Scientist: The target is a bacterial DUF2071 domain-containing protein.

Target sequence: MLQLPVIEGTLDRRILLNYTLDPDYLKTFLPSPFKPRLYKGMGVGGVCMIRFAALRPKHAPAFLGINSENAAHRIAVEWEANGSKHEGVYIPKRSTASAFNYLAGGRFFPGVFQKSEFQVSEEGANYQLIIQPEGAKSSVVSFSGEVSPRHHADSVFPTLEEASEFFAKGAVGYSRSRNAKHFEGMELRLLEWRIEPMKVNGAAVELFENGEFFPKGTTKLDSAMLMRNLRHEWHRIPELPA

Starting minibinder: QRRRSRFSRAQRELLRAYLYNLSQNKSNQAVVAALAEIARDSGDFRAFLRKLSRRFGPRVAAALAAFLARA

Folding the sequences together gives this model.
């Protein structure tokens, strides 16, 4: 039996909001078998904020496609499996505004979602997002930024091209299954890579900033990047034992 | 002895959420109405898929079966 078909759609808007993370605290945070994938000695993580458009099983008519706001906290990792080294992301948190995605998570799509409210403003080159779990008193992500002609000068990545090369290898993503006994996920395949730098005017990401897992001073806002209107596919990947 | 065959609770909830999500695009109103009508007129999931296939073709029925059958 075919378990999950290839899913296709459009990344209508994808923002990569990036942080550097102290590798020692990151090692403690990550579950086995994941280890930090470092860049210049620092861990790399962040939040990917995606508006999907027309998301549907591949070859299904476009009118069956759904639109939704979603986010994933993502940490660059590596692991060994079957005698080979692999690279990708570990996803400690997934958020969605969609009741369908919330109900389907761990069944239709890999990954358990937290149902969340998304406040989104997109005016010209300016983007604002606030993500708050339903019933929560505060947001878990807030972001304000704008499209920029220049990559952030203080980023650990000297150029947009070097950042792109690093993040392109993060196409495989794993999150813990609903029963916690394995990791599940999918591979993102972009039909083209087109990305723009963003200037961050303000950002707060609770996971990296509240002191629970990463003491103050052990995380740093690095950069943000924007993708628009890119066709993409999601492909199955093997589960990993936890 | 009759096997009871109908939508599971999970299938009904998932379909309702799917149709709601689809309806947020106003250009889908006619399609959403048609899918909802077929669901109301179907006594079980197999009847739903047969009616979908007749009205929209086998590709539409296969697409919806792929996600609803797993619920």
């Amino acid at each position: 039996m075919l378990q999950l078909p290839v899913i296709e759609g459009t990344l209508d808007r994808r923002i990569l909001l990036n942080y550097t993370l102290d590798p020692d605290y990151l090692k403690t945070f990550l579950p086995s078998p994941f280890k930090p994938r470092l860049y210049k000695g620092m861990g790399v993580g962040g939040v990917c904020m995606i508006r999907f458009a027309a998301l549907r099983p591949k070859h299904a008519p476009a009118f069956l496609g759904i639109n939704s706001e979603n986010a994933a906290h993502r940490i660059a990792v590596e692991w060994e499996a079957n005698g080979s080294k692999h690279e990708g992301v570990y996803i400690p948190k997934r958020s969605t505004a969609s009741a369908f995605n919330y109900l389907a998570g761990g069944r239709f799509f890999p990954g358990v979602f937290q149902k969340s409210e998304f406040q989104v403003s997109e005016e010209g080159a300016n983007y604002q997002l606030i993500i708050q779990p339903e019933g929560a008193k505060s947001s878990v992500v807030s972001f304000s930024g704008e499209v920029s002609p220049r990559h952030h000068a203080d980023s650990v990545f000297p150029t947009l091209e070097e950042a792109s090369e690093f993040f392109a290898k993060g196409a495989v993503g794993y999150s813990r299954s609903r029963n916690a006994k394995h990791f599940e996920g999918m591979e993102l395949r972009l039909l083209e890579w087109r990305i723009e730098p963003m200037k961050v005017n303000g950002a707060a990401v609770e996971l990296f900033e509240n002191g629970e897992f990463f003491p103050k001073g052990t995380t740093k806002l690095d950069s943000a990047m924007l993708m628009r209107n890119l066709r993409h596919e999601w492909h199955r990947i093997p589960e990993l034992p936890a | 002895q009759r096997r009871r065959s109908r939508f599971s609770r999970a299938q009904r909830e998932l379909l309702r959420a799917y149709l709601y999500n689809l309806s947020q695009n106003k250009s889908n109103q006619a399609v959403v109405a048609a899918l909802a009508e077929i669901a109301r007129d179907s006594g079980d999931f197999r009847a739903f898929l047969r009616k979908l296939s007749r009205r929209f073709g086998p590709r539409v029925a296969a697409a919806l079966a792929a996600f609803l059958a797993r619920a």

Colleague: All structures and outcomes here are model predictions, untested by experiment.

Scientist: The first trial is F67Y, in binder helix 4, where Phe67 rests against target Phe100. What happens?

Colleague: It is predicted to be deleterious. Tyr67 keeps that contact, reaches target Pro57 and hydrogen-bonds to the target's Leu55 backbone. Burying a hydroxyl may cost more than the bond repays.

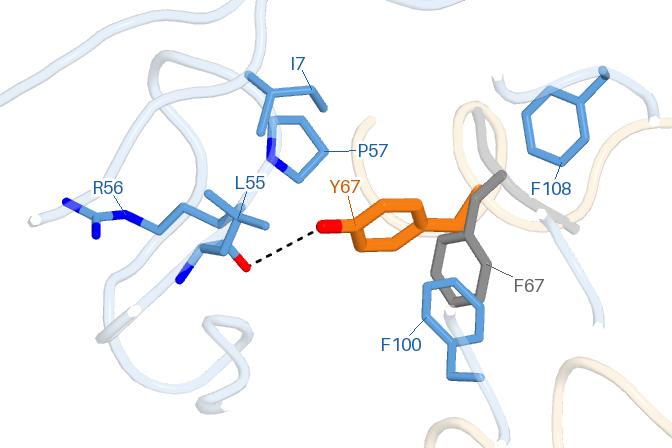
F67Y near target Leu55, Pro57 and Phe100, with the old side chain gray, the new one orange and target residues blue. In every panel, a dashed line is a polar contact in that particular model; some don't hold up in repeat predictions, and the text doesn't count them.

Scientist: And Y18D, in helix 1? Tyr18 lies against target Ile66 and Phe100 and hydrogen-bonds to the target's Leu64 backbone.

Colleague: That is predicted to destabilize the complex greatly, and no reliable pose emerges. Aspartate probably leaves a cavity and puts charge on a greasy surface.

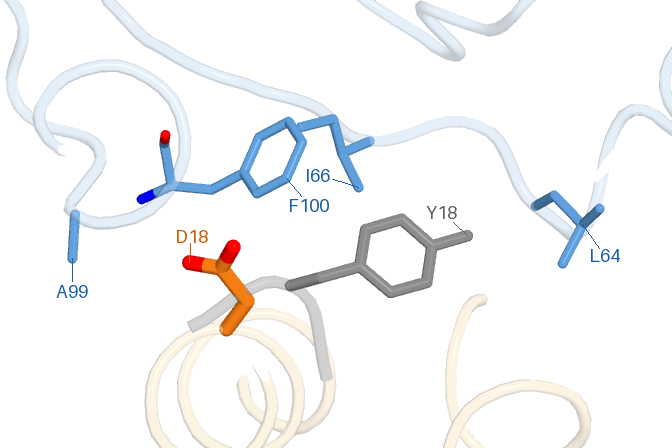
Y18D overlaid on the earlier pose, with target Leu64, Ile66 and Phe100.

Scientist: What if Phe67, the neighbor of target Phe100, gets the change F67Q?

Colleague: The design ranks lower. Gln67 meets target Pro57 but loses Phe100. As with tyrosine, a polar group seems unwelcome here.

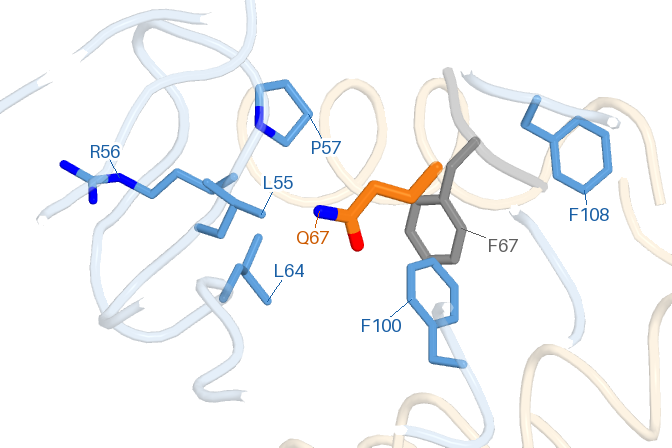
F67Q with target Pro57 and Phe100.

Scientist: How about V60Y? Val60, in helix 4, sits against target Pro61 and Leu64.

Colleague: It is predicted to bind much more weakly. Tyr60 retains only the Leu64 contact, so the ring is probably too big for valine's niche.

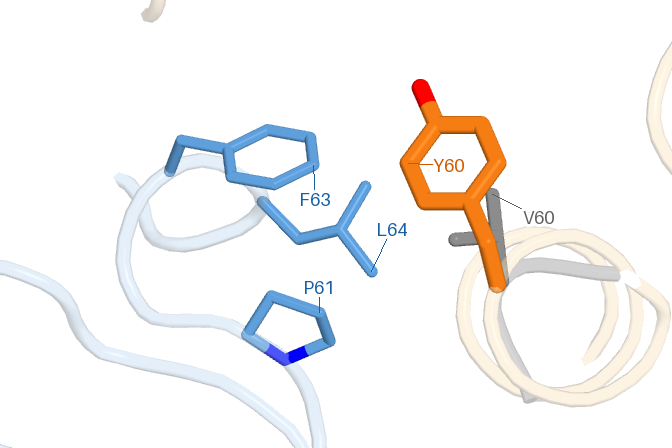
V60Y with target Pro61, Phe63 and Leu64.

Scientist: What about F56R with A63V? Phe56, in helix 3, grazes target Phe63, while Ala63, in helix 4, brushes target Pro57, Ala60 and Leu64.

Colleague: The pair is predicted to be harmful. Val63 presses closer to those neighbors, but Arg56 finds no lasting partner and binder Val60 loses target Pro61. Either change could be responsible.

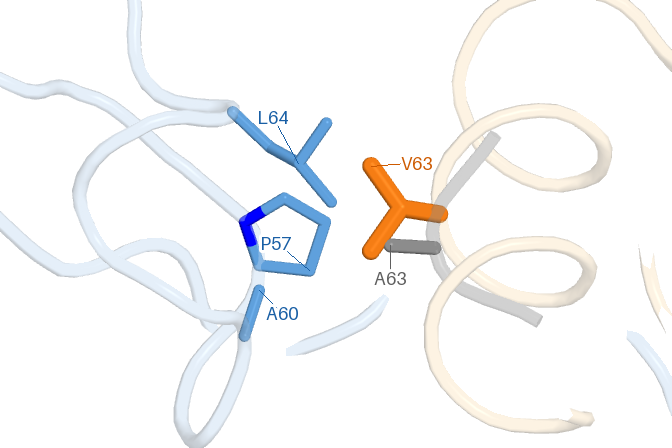
A63V with target Pro57, Ala60 and Leu64.

Scientist: Then N21Y with V60M? Asn21, in helix 1, touches target Ile66 and hydrogen-bonds to target Ser98 and the Asn67 backbone. Val60 meets target Pro61 and Leu64.

Colleague: This ranks far lower, without a dependable pose. Both side chains grow, so crowding is plausible, but their effects can't be separated.

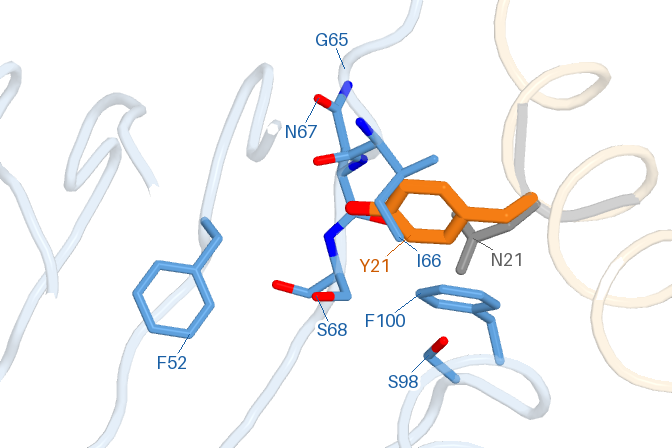
N21Y overlaid on the earlier pose, with target Ile66, Asn67 and Ser98.

Scientist: How does F67L fare, replacing the ring beside target Phe100?

Colleague: It is predicted to stabilize the complex and becomes the current lead. Leu67 settles against target Pro57. Glutamine made that contact too, so the advantage likely comes from being wholly nonpolar, and less bulky than phenylalanine.

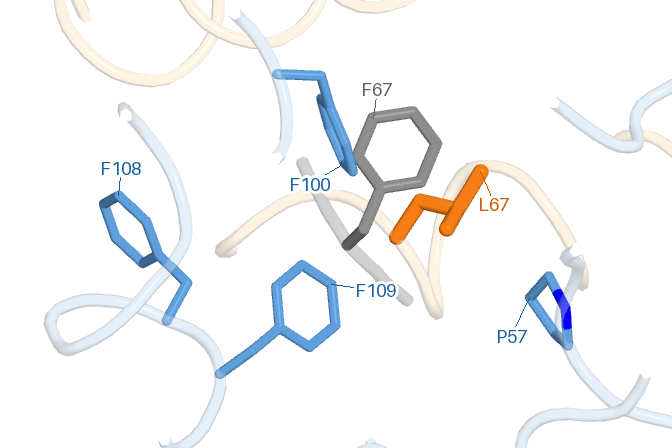
F67L with target Pro57, Phe100 and Phe108.

Scientist: On that lead, what does A10R do? Ala10, in helix 1, only skims target Phe108.

Colleague: It is predicted to be neutral and isn't kept. Arg10 hydrogen-bonds to the target's Leu103 backbone and leans on target Arg107, where repulsion between like charges may cancel the gain.

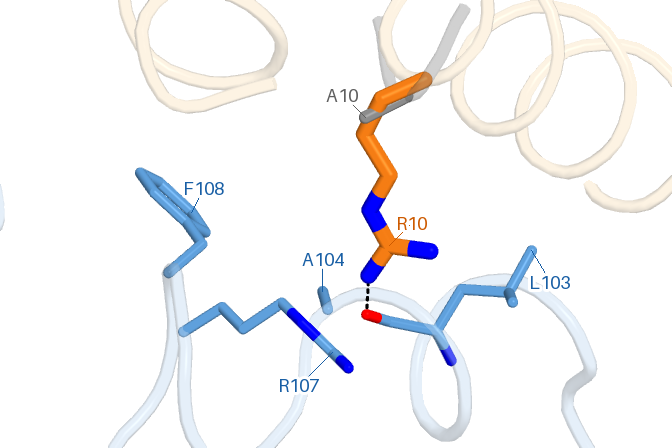
A10R with target Leu103, Arg107 and Phe108.

Scientist: And A17G with V31A? Ala17, in helix 1, fits against target Ala99 and Phe100, and Val31, in helix 2, against target Phe63.

Colleague: Together they are predicted to be very harmful. Ala31 still meets Phe63, but Gly17 hardly reaches its partners. Binder Asn21 switches its backbone hydrogen bond from target Asn67 to Phe100, and binder Leu64 loses the target's Leu64. Thinner packing or a helix loosened by glycine could contribute, though neither change is isolated.

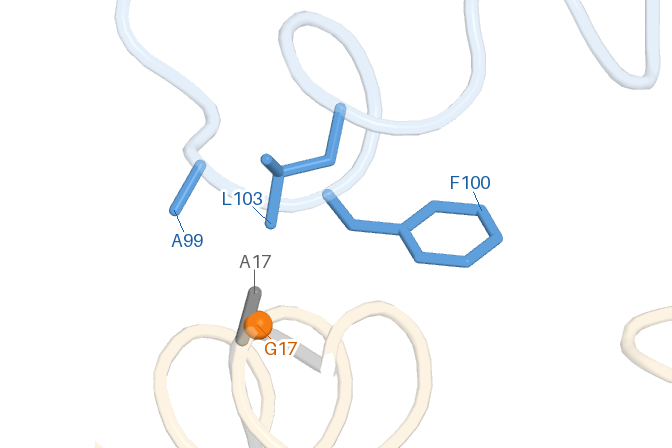
A17G with target Ala99, Phe100 and Leu103.

Scientist: What of E13W with L22F, both in helix 1? Glu13 grazes target Leu103, and Leu22 lies on target Leu64 and Ile66.

Colleague: The predicted binding is far weaker, with no trustworthy pose. One or both new rings may not fit.

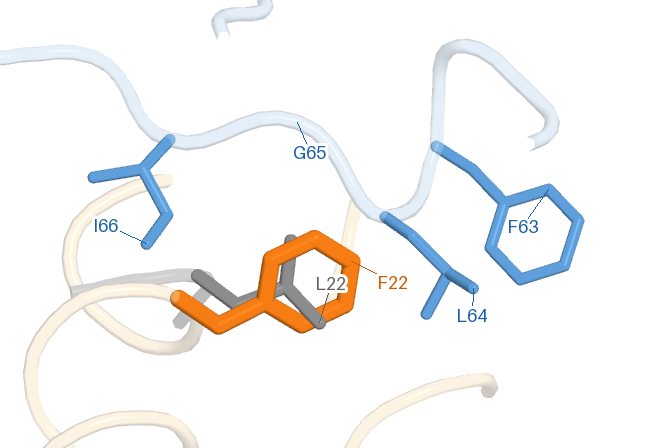
L22F with target Phe63, Leu64 and Ile66.

Scientist: And N21D with R70D? Asn21 touches target Ile66 and bonds to Ser98 and the Asn67 backbone. Arg70, in the binder's terminal loop, touches target Met1.

Colleague: The pair is predicted to be beneficial, and both changes enter the current lead. Asp21 keeps Ile66 and the Ser98 bond, and now hydrogen-bonds to the target's backbone at Ala99 and Phe100. Asp70 lies against target Phe108. A carboxylate suits the exposed backbone NH groups at the start of a helix, which may help, but the credit can't be divided.

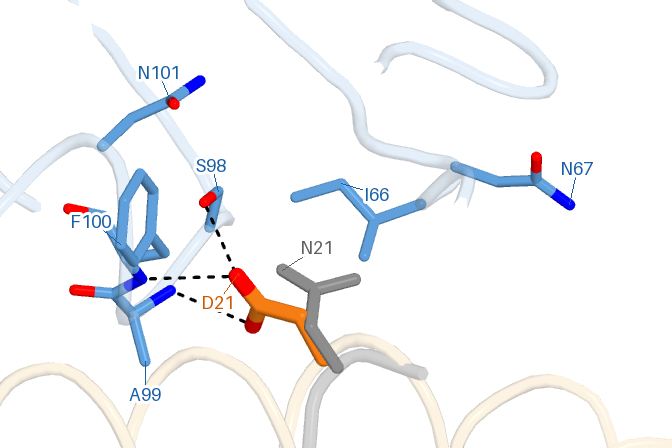
N21D with target Ser98, Ala99 and Phe100.

Scientist: What does E13A do, given Glu13's slight contact with target Leu103?

Colleague: It is predicted to be harmless but brings no gain, so the current lead stays. Ala13 grazes Leu103 too, suggesting that the glutamate contributes little.

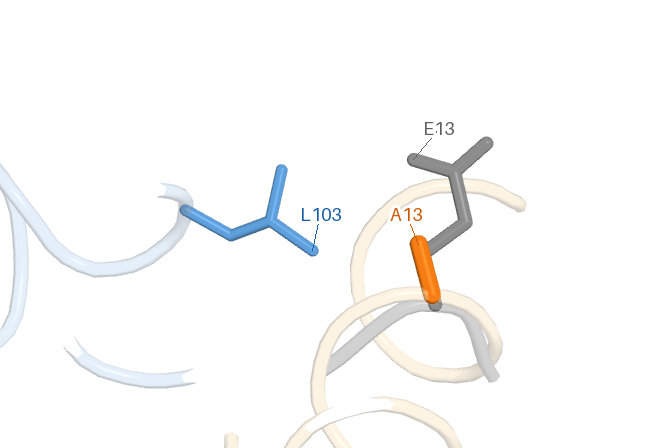
E13A with target Leu103.

Scientist: And A66I, in helix 4, where Ala66 touches target Pro5?

Colleague: It ranks about level and is left out. Ile66 of the binder adds target Pro57, while target Phe108 trades binder Leu14 for Leu67. The packing seems rearranged more than improved.

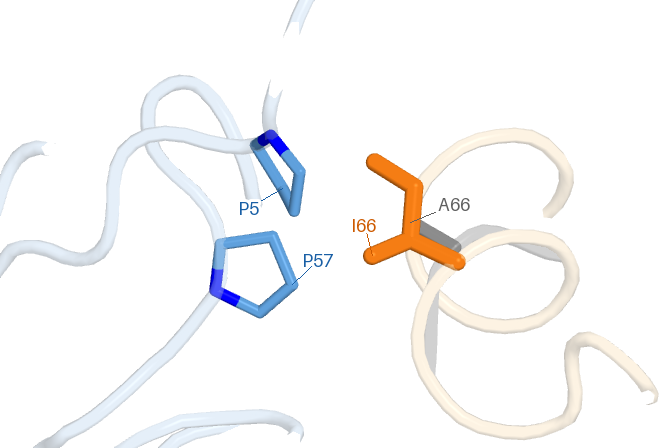
A66I with target Pro5 and Pro57.

Scientist: What about D21E? Asp21 contacts target Ile66 and hydrogen-bonds to Ser98 and the backbone of Ala99 and Phe100.

Colleague: It is predicted to bind more tightly, making it the current lead. Glu21 keeps Ile66 and the Ser98 and Ala99 bonds, but loses the Phe100 bond. Elsewhere, binder Asp70 forms a salt bridge with target Arg107, and binder Ala66 and Leu67 reach target Phe108. Binder Leu14 loses Phe108, and Val60 loses target Phe63. The longer side chain may let the binder seat itself better overall.

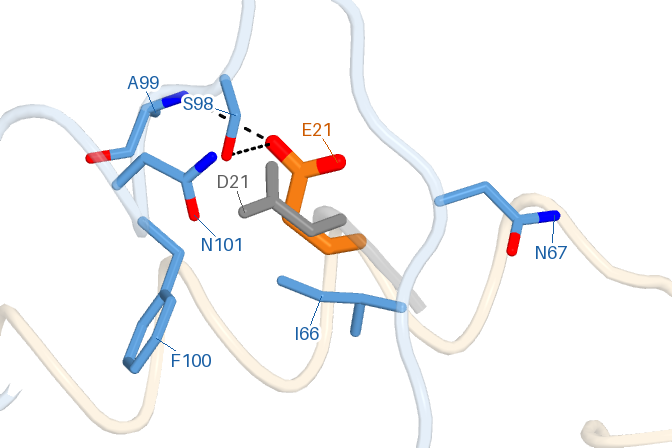
D21E with target Ile66, Ser98 and Ala99.

Scientist: How does V31I do, with Val31 resting on target Phe63?

Colleague: The predicted effect is neutral, so valine stays. Ile31 meets the same ring, and its extra carbon apparently adds little.

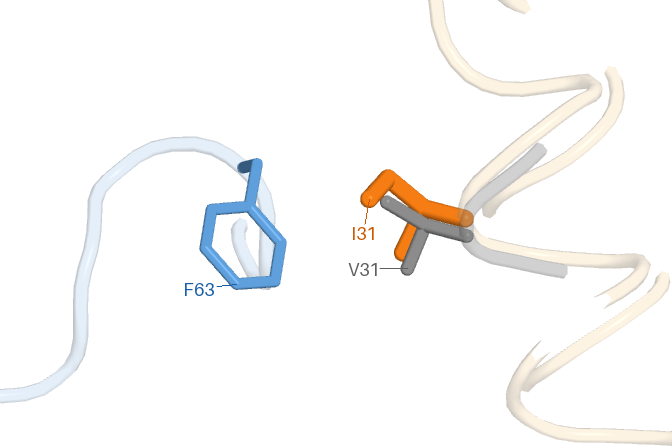
V31I with target Phe63.

Scientist: And F56Q, where Phe56 lightly touches target Phe63?

Colleague: That is predicted to destabilize the complex. Gln56 holds no stable target contact, although binder Arg59 gains target Pro61 and binder Ala66 gains Pro57. Such a faint lost contact hardly explains the result. Phe56 may support the binder's own fold, which would also fit the trial containing F56R.

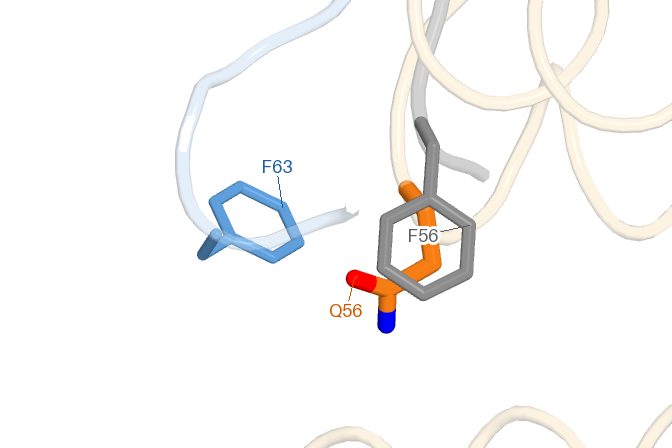
F56Q with target Phe63.

Scientist: Which design is best overall?

Colleague: The one carrying N21E, F67L and R70D. It ranks far higher than the start, and its interface is predicted with confidence.

Final sequence: QRRRSRFSRAQRELLRAYLYELSQNKSNQAVVAALAEIARDSGDFRAFLRKLSRRFGPRVAAALAALLADA

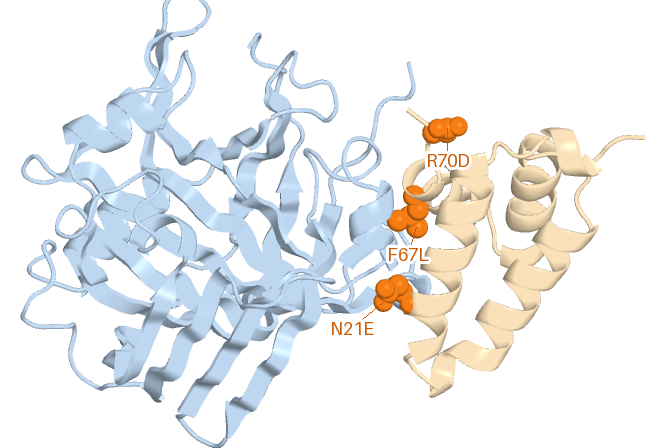
The final complex, with the target pale blue, the binder pale orange and side chains that differ from the start as orange spheres.

Scientist: So what does this target want from a binder?

Colleague: The predictions favor a close-fitting nonpolar face with a few polar anchors. On helix 1, Leu14, Ala17, Tyr18 and Leu22 cover target Leu64, Ile66, Ala99, Phe100, Leu103 and Ala104, with the tyrosine also bonding to the backbone. Valine or isoleucine at binder position 31 covers target Phe63. On helix 4, compact Val60 fits target Pro61 and Leu64, and leucine at 67 suits target Pro57, Phe100 and Phe108.

Among the anchors, glutamate is favored at binder position 21, facing target Ser98 and Ala99. Binder Asp70 pairs with target Arg107, and binder Arg59 bonds to the target's His59 backbone, though neither was changed alone.

The predictions argue against aspartate at binder position 18, tyrosine at 60, and polar groups at 56 or 67. Shrinking 17 and 31 together fares badly, as does enlarging 21 with 60, or 13 with 22. Extra contacts at 10 or 66 bring no predicted gain.